# Antibody substitutions against a DUF7673 protein

The target is a DUF7673 domain-containing protein from Pseudomonadota.

Target sequence, whose residues carry no prefix: MATRAREREQRLQRLPEIRLEGEAALRRLLPIAQRDTGQSGVIARFLLNMYNGDRFPFDLTDLRRLDYDVFDDCMAVLKMDFQPEKEVHRYFQNGGAIWEQLAQDWNFKDFGNQGWR

Starting Fv and first baseline, numbered sequentially along the heavy (H:) and light (L:) chains: VH: DVQLQESGPSLVKPSQTLSLTCSVTGDSITRRGWSWIRKFPGNRLEYMGYVNSRGLTYYNPSLKSRISITRDTSKNQYYLDLNSVTTEDTATYYCANGGHDYWGQGTLVTVSA VL: DIVLTQSPATLSVTPGNSVSLSCRASQSVSDSLHWYQQKSHESPRLLIKAASNLMSGIPSRFSGSGSGTDFTLSINSVETEDFGMYFCQQDFKDPVTFGGGTKLEIK

This is the structural model for those sequences.
């Protein structure tokens, strides 16, 4: 009882730092995803998955192709999104448009709900 | 069949801006990304920058304050501007698509007083 | 920046013999390593994309191998048209970088 309450309180105390680090990681990742580097496609698929997992599935083993710093940034985003304050695209002005443009630029298969009929 | 052709001055004075044009035939420049690469005397290659199919640009940090890559989709051309050149910018300049499977013939630009 | 070190700087070979050219990256580039040939007065020509994928129109005597930091371009039974410069290039992480090249010359 008391141990679980202390753990919850410690998690709450760390949320501001987790959110700060996660937002900074997001702001580093997006420009790389908009590039045409060997890691850019993995980062773009990761960010699109975080935005809409039904439309944009992600193979977790693709994370193995990332540089260490980029992998750590992906982990910081996941840590932030575990207890989200808002969706990942909402950290950017016009974020919805930015993410939809990312989807068009990479031309990934889009698994939207339209096809099950 | 994509073809690229560089054009521009072969001689530029120090402190001036080096301006080159890449003319593309066989595909629309809005369908691909496009790069500028240069080769210095002594066979050293340097990636200068890139413009993607939507017009977003990416510059090598070593050139970021001096480089600009633009395009004119109506002419199917893209451009390199390199400001404040020195003799160390003497090189053969190539345009290429983003996948680097199509290259221009290259143009030698000499920077000399 | 990721440094690509090519060795040897010059490789002398008799036509008909096979050779291997080395490219070593200062950190892992996964398979984002590409090989180019450049002959005198010509533009670079992409031979191998993503470590091992032979480009269309490139003779099958060319092959690539490796992953991470150590990469090899192999030419089985060198022909006289193969002499020239060979460069590796990574686009795994910005900035995109090239190796210093290996000159393949007739022995």
């Amino acid at each position: 009882m008391a141990t679980r309450a202390r753990e919850r309180e410690q998690r709450l105390q760390r949320l501001p730092e987790i959110r700060l680090e996660g937002e900074a990681a997001l702001r580093r990742l997006l420009p790389i995803a908009q590039r045409d580097t060997g890691q850019s496609g993995v980062i773009a698929r990761f960010l699109l998955n975080m935005y809409n997992g039904d439309r944009f599935p992600f193979d977790l083993t693709d994370l193995r192709r990332l540089d260490y710093d980029v992998f750590d940034d992906c982990m910081a985003v996941l840590k932030m999104d575990f207890q989200p304050e808002k969706e990942v695209h909402r950290y950017f002005q016009n974020g919805g448009a930015i993410w939809e443009q990312l989807a068009q630029d990479w031309n990934f298969k889009d698994f939207g709900n339209q096809g099950w009929r | 069949d994509v073809q690229l052709q560089e054009s521009g001055p072969s001689l530029v004075k120090p402190s001036q801006t080096l301006s080159l044009t890449c003319s593309v035939t066989g595909d629309s420049i809005t369908r691909r990304g496009w790069s500028w690469i240069r080769k210095f005397p002594g066979n050293r290659l340097e990636y200068m920058g890139y413009v993607n199919s939507r017009g977003l640009t990416y510059y090598n940090p070593s050139l970021k304050s001096r480089i600009s890559i633009t395009r004119d989709t109506s002419k199917n051309q893209y451009y390199l501007d390199l400001n404040s050149v020195t003799t160390e910018d003497t090189a053969t300049y190539y345009c290429a698509n983003g996948g680097h499977d199509y290259w221009g013939q290259g143009t030698l630009v000499t920077v000399s007083a | 920046d990721i440094v690509l070190t090519q060795s040897p700087a010059t490789l002398s070979v008799t036509p008909g013999n096979s050779v291997s050219l080395s490219c070593r990256a200062s950190q892992s580039v996964s398979d984002s390593l590409h090989w180019y040939q450049q002959k005198s007065h010509e533009s670079p020509r992409l031979l191998i994309k993503a470590a091992s994928n032979l480009m269309s129109g490139i003779p099958s005597r060319f092959s690539g191998s490796g992953s991470g930091t150590d990469f090899t371009l192999s030419i089985n039974s060198v022909e006289t048209e193969d002499f020239g410069m060979y460069f590796c290039q990574q686009d795994f992480k910005d900035p995109v970088t090239f190796g210093g090249g290996t000159k393949l010359e007739i022995k």

All structures and outcomes here are computed, so even a believable effect on binding remains an unmeasured prediction.

## Mutant 1

What happens with R to H at position H:54 and Y to E at position H:58, both in CDR-H2?

Result: The mutant ranks worse than the baseline, and its placement is uncertain. In the baseline, H:R54 hydrogen-bonds to Q104 and H:Y58 rests against R35. Glutamate could in principle pair with R35, but it gives up the ring's broad surface.

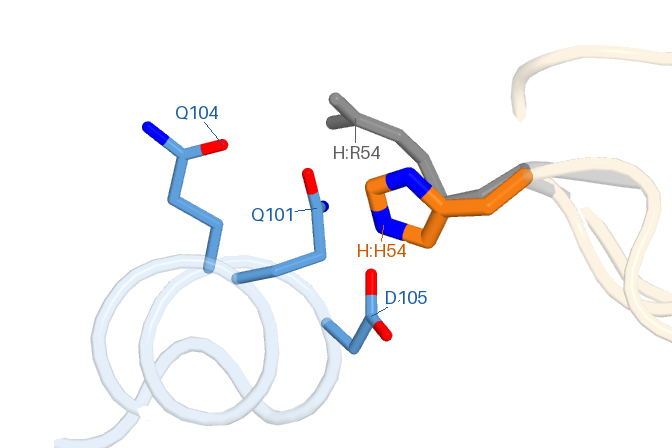
R to H at H:54, overlaid on the baseline pose near Q101, Q104 and D105, with the old side chain gray, the new one orange and target residues blue. Only one of the repeated predictions is pictured each time, with dashes for its possible hydrogen bonds; the description keeps to bonds found in a majority of the models.

## Mutant 2

How does Y to D at position H:58 fare alongside D to Q at position L:94, in CDR-L3?

Result: It is inferior by the score, with no reliable pose. Both original residues hold R35, the tyrosine by packing and the aspartate by a salt bridge. Neutral glutamine cannot keep that bridge, and the new acid at H:58 apparently fails to compensate.

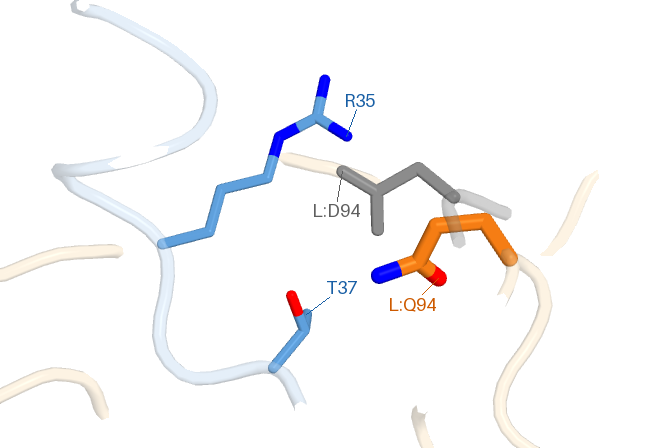
D to Q at L:94, with target R35 and T37.

## Mutant 3

What follows from R to S at position H:31 and G to A at position H:33, in CDR-H1?

Result: The pair is computed to be unfavorable, and the docking becomes doubtful. Neither original residue touches the target consistently, so the contacts offer no explanation.

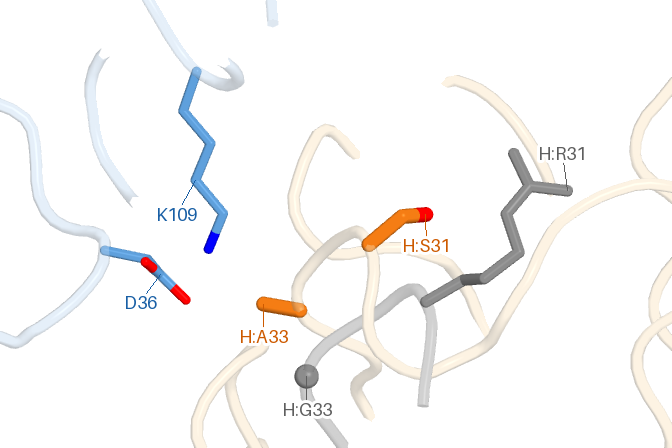
G to A at H:33 and R to S at H:31, with target D36 and K109.

## Mutant 4

What is the effect of Y to K at position H:59, in CDR-H2, with F to D at position L:92, in CDR-L3?

Result: This mutant ranks worse and cannot be placed with confidence. H:Y59 has no lasting contact, whereas L:F92 lies against Q39, R65, L66 and D67 and hydrogen-bonds to Q39 through its backbone. Trading that ring for a small acid near D67 is the likelier cause.

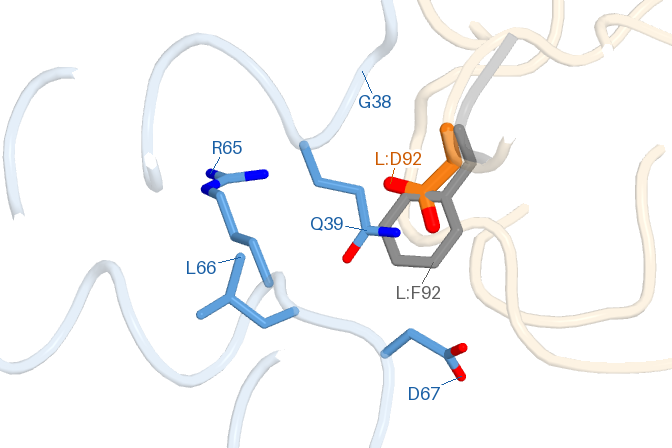
F to D at L:92, overlaid on the baseline pose among G38, Q39, R65, L66 and D67.

## Mutant 5

How do Y to H at position H:50, in CDR-H2, and D to V at position L:94 compare with the baseline?

Result: The score marks them as inferior, and no dependable pose emerges. In the baseline, H:Y50 sits against D36 and L:D94 pairs with R35. A smaller ring and an uncharged valine may together loosen the hold on this target loop.

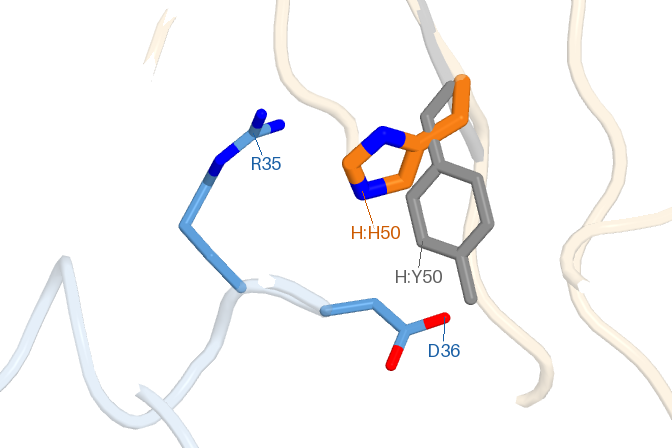
Y to H at H:50, overlaid on the baseline pose beside R35 and D36.

## Mutant 6

What comes of D to P at position L:31 and S to P at position L:32, in CDR-L1?

Result: The change is computed to be unfavorable, leaving the binding mode unresolved. L:D31 normally forms a salt bridge with R65, while L:S32 only grazes G38. Proline cannot supply the charge, and two in a row may distort the loop.

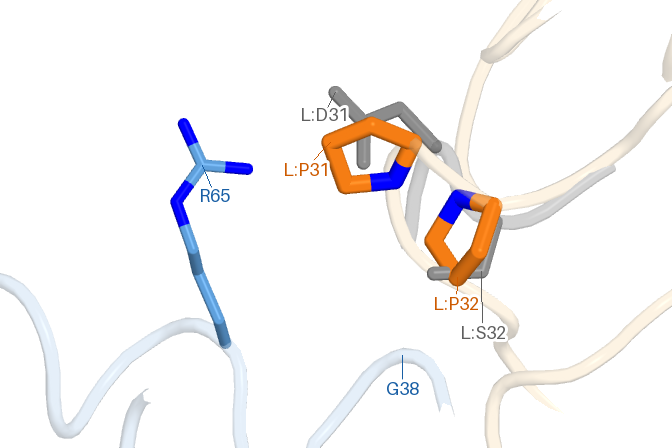
D to P at L:31 and S to P at L:32, overlaid on the baseline pose near G38 and R65.

## Mutant 7

Where does S to D at position L:30, in CDR-L1, rank when combined with F to D at position L:92?

Result: It ranks worse, with an uncertain pose. L:S30 only brushes R65, and an acid there might attract the arginine. Any such benefit seems outweighed by removing the L:F92 ring, a loss shared with mutant 4.

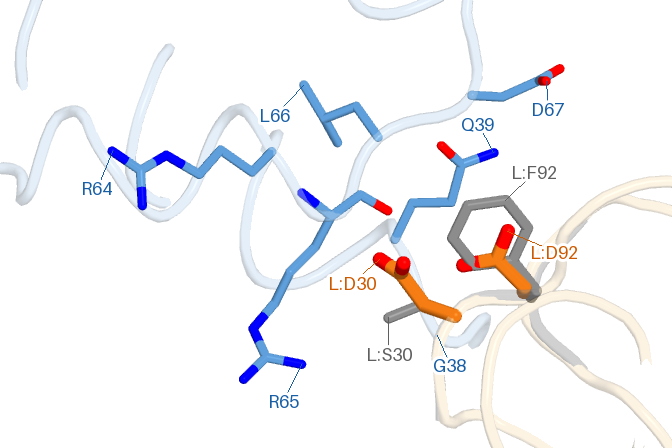
F to D at L:92 and S to D at L:30, overlaid on the baseline pose near Q39, R64, R65 and D67.

## Mutant 8

What about Y to R at position H:58 and D to E at position L:94?

Result: The combination is inferior by the score and finds no convincing placement. Arginine puts a positive charge where tyrosine meets the positive R35, and glutamate keeps the salt-bridging charge but alters its reach. Either could be responsible.

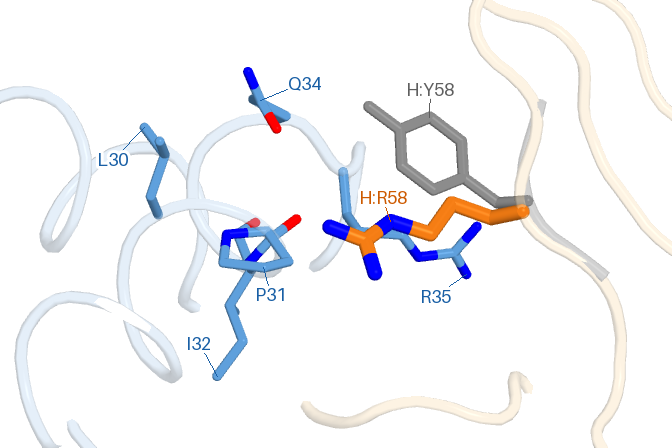
Y to R at H:58, overlaid on the baseline pose near P31, Q34 and R35.

## Mutant 9

How does the design respond to R to S at position H:54 and V to F at position L:96, in CDR-L3?

Result: It ranks far better, and both substitutions enter the baseline. Where H:R54 bonded to Q104, H:S54 fits against Q101 and hydrogen-bonds to D105. L:V96 had no stable contact, but L:F96 reaches R35 and T37.

Nearby, H:N52 gains a hydrogen bond to the Q34 backbone and H:S53 gains one to D105, while L:F92 loses its packing against R65. The shorter serine may let CDR-H2 approach the helix as the ring fills space beside the target loop, though their shares cannot be separated.

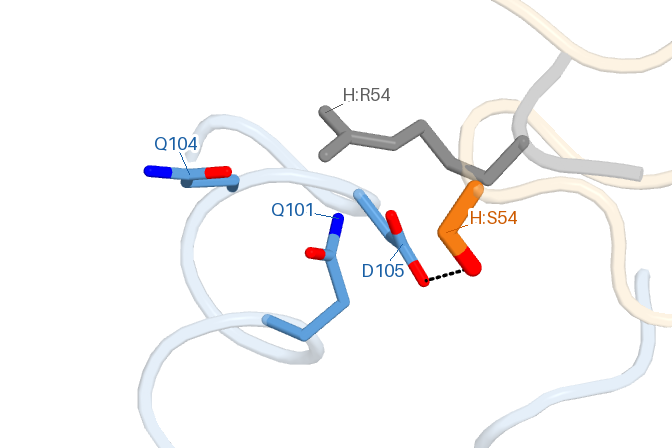
R to S at H:54, with target Q101, Q104 and D105.

## Mutant 10

What do L to E at position H:56, in CDR-H2, and S to M at position L:30 do?

Result: The mutant is superior by the score and becomes the baseline. H:E56 only skims Q34, which the leucine lay against. L:M30 packs along R65, which the serine hardly reached, and framework residue H:Y47 now meets D36. Methionine's flexible, nonpolar chain plausibly suits the hydrocarbon stem of arginine, although neither substitution is tested alone.

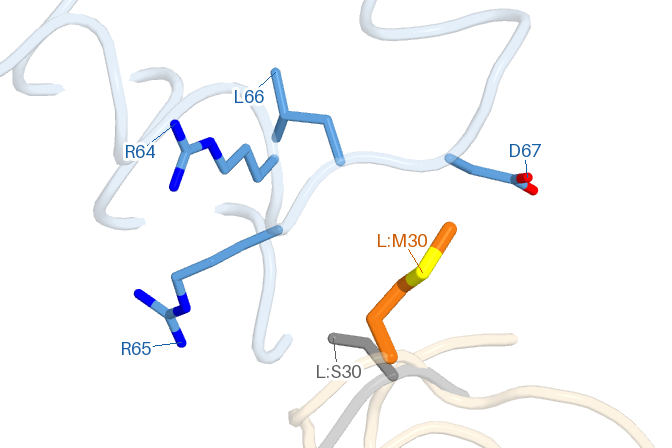
S to M at L:30, with target R64, R65, L66 and D67.

## Mutant 11

What results from Y to D at position H:58 with D to H at position L:91, in CDR-L3?

Result: The pair is computed to be strongly unfavorable, with no trustworthy pose. L:D91 nestles against T37 and hydrogen-bonds to the G38 backbone through both its main chain and side chain. A bulkier histidine may not fit there, and R35 is also deprived of the H:Y58 ring.

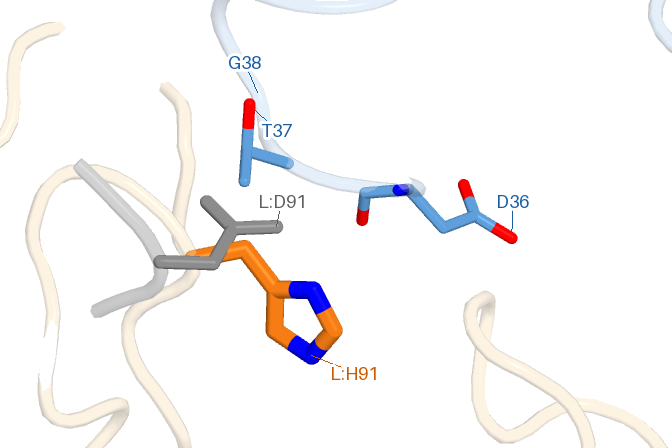
D to H at L:91, with target D36, T37 and G38.

## Mutant 12

How do Y to D at position H:50 and E to S at position H:56 fare?

Result: The mutant ranks about level with the baseline, which is retained. H:Y50 covers R35 and D36, whereas H:D50 forms a salt bridge with R35. H:S56 gives up the faint contact with Q34.

Elsewhere, H:R32 gains packing and a salt bridge with D36, and H:R31 settles against D105. H:Y47 lets go of D36, and H:S53 loses its bond to D105. The gains and losses appear to cancel.

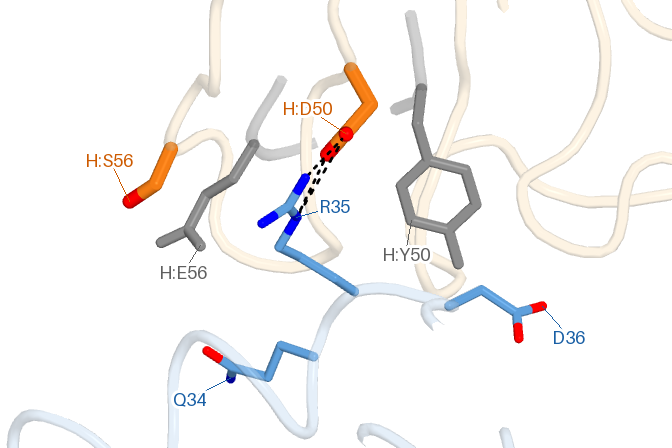
Y to D at H:50 and E to S at H:56, with target Q34, R35 and D36.

## Mutant 13

What is the outcome of R to S at position H:31 and M to S at position L:30?

Result: By the score it is far inferior, and the pose shifts. In this baseline H:R31 hydrogen-bonds to the Q104 backbone, but H:S31 merely brushes F108. L:S30 scarcely reaches R65, where methionine made close contact. L:D31 also stops packing against R65, and H:Y47 leaves D36. Shortening both side chains probably removes support on two sides of the interface.

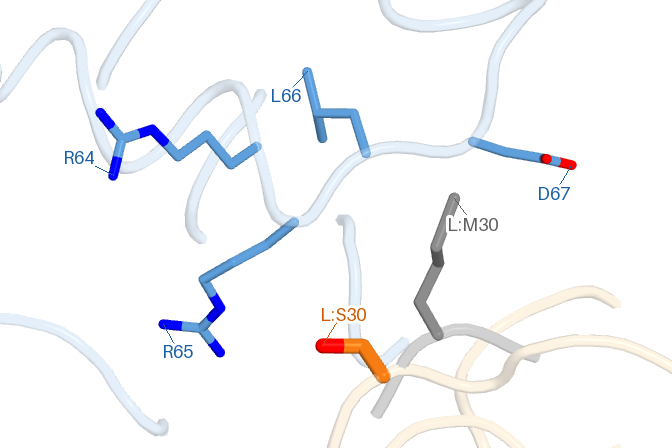
M to S at L:30, with target R64, R65, L66 and D67.

## Mutant 14

What happens with G to Q at position H:98, in CDR-H3, and F to L at position L:96?

Result: The mutant ranks far worse. H:G98 lightly touches D36, and glutamine adds only glancing contacts with D105 and W106. Leucine just grazes D36 and T37, which L:F96 fits against in the baseline. L:D91 loses its side-chain bond to G38, and L:D94 ends up near the like-charged D36. This suggests a poorly seated target loop, through lost ring surface, added bulk at H:98, or both.

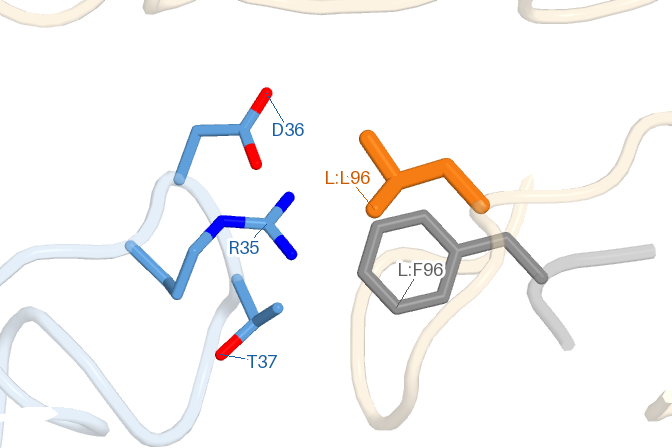
F to L at L:96, with target R35, D36 and T37.

## Mutant 15

What follows from Y to A at position H:50 and M to E at position L:30?

Result: The substitutions are computed to be highly unfavorable, and the pose is unreliable. Alanine offers neither tyrosine's coverage of R35 and D36 nor aspartate's charge. Glutamate could pair with R65, but it replaces methionine's nonpolar contact and adds an acid beside L:D31. The individual costs are unknown.

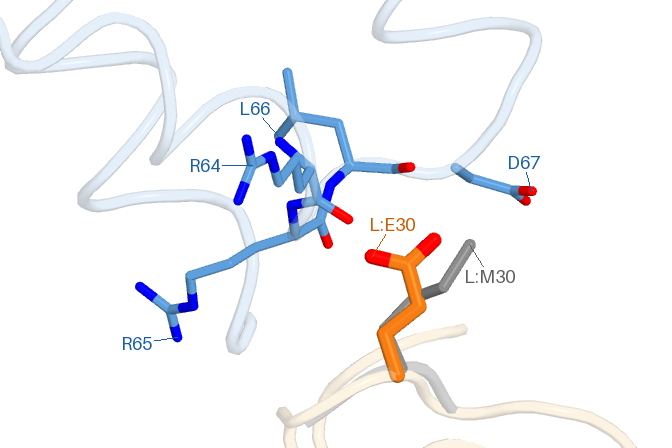
M to E at L:30, overlaid on the baseline pose near R64, R65, L66 and D67.

## What does this target want from a binder?

The best design is mutant 10, which carries H:S54, H:E56, L:M30 and L:F96. It ranks far better than the start, and its interface is predicted with confidence.

Final sequence: VH: DVQLQESGPSLVKPSQTLSLTCSVTGDSITRRGWSWIRKFPGNRLEYMGYVNSSGETYYNPSLKSRISITRDTSKNQYYLDLNSVTTEDTATYYCANGGHDYWGQGTLVTVSA VL: DIVLTQSPATLSVTPGNSVSLSCRASQSVMDSLHWYQQKSHESPRLLIKAASNLMSGIPSRFSGSGSGTDFTLSINSVETEDFGMYFCQQDFKDPFTFGGGTKLEIK

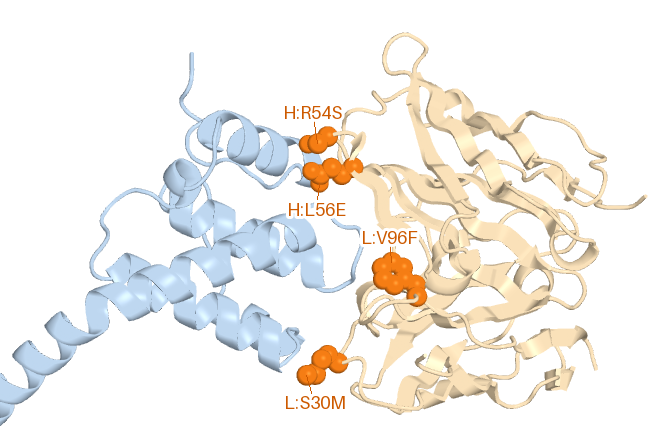
The final complex, with the target pale blue, the binder pale orange and the side chains that differ from the start as orange spheres.

Since every mutant has two substitutions, preferences at single positions are inferences. Around the target loop from R35 to G38, the predictions favor aromatic rings at H:47, H:58 and L:96, an aspartate at L:94 to pair with R35, and a compact aspartate at L:91 to bond with G38. H:50 suits tyrosine, although aspartate ties with it when accompanied by H:S56.

At Q39, R65 and D67, they favor a ring at L:92, a long nonpolar chain at L:30, and opposite charges, with L:D31 facing R65 and L:K93 facing D67. Along the helix from Q101 to W106, they favor keeping H:T30, H:R31 and H:R32 for their hydrogen bonds, with small polar residues at H:53 and H:54. H:56 appears to need little contact.

The changes to avoid, on these predictions, are charged replacements for the rings at H:58 and L:92, smaller nonpolar residues at H:50 or L:96, serine at H:31 or L:30, extra bulk at L:91 or H:98, and paired prolines in CDR-L1. An acid placed near a target arginine does not reliably make up for lost packing.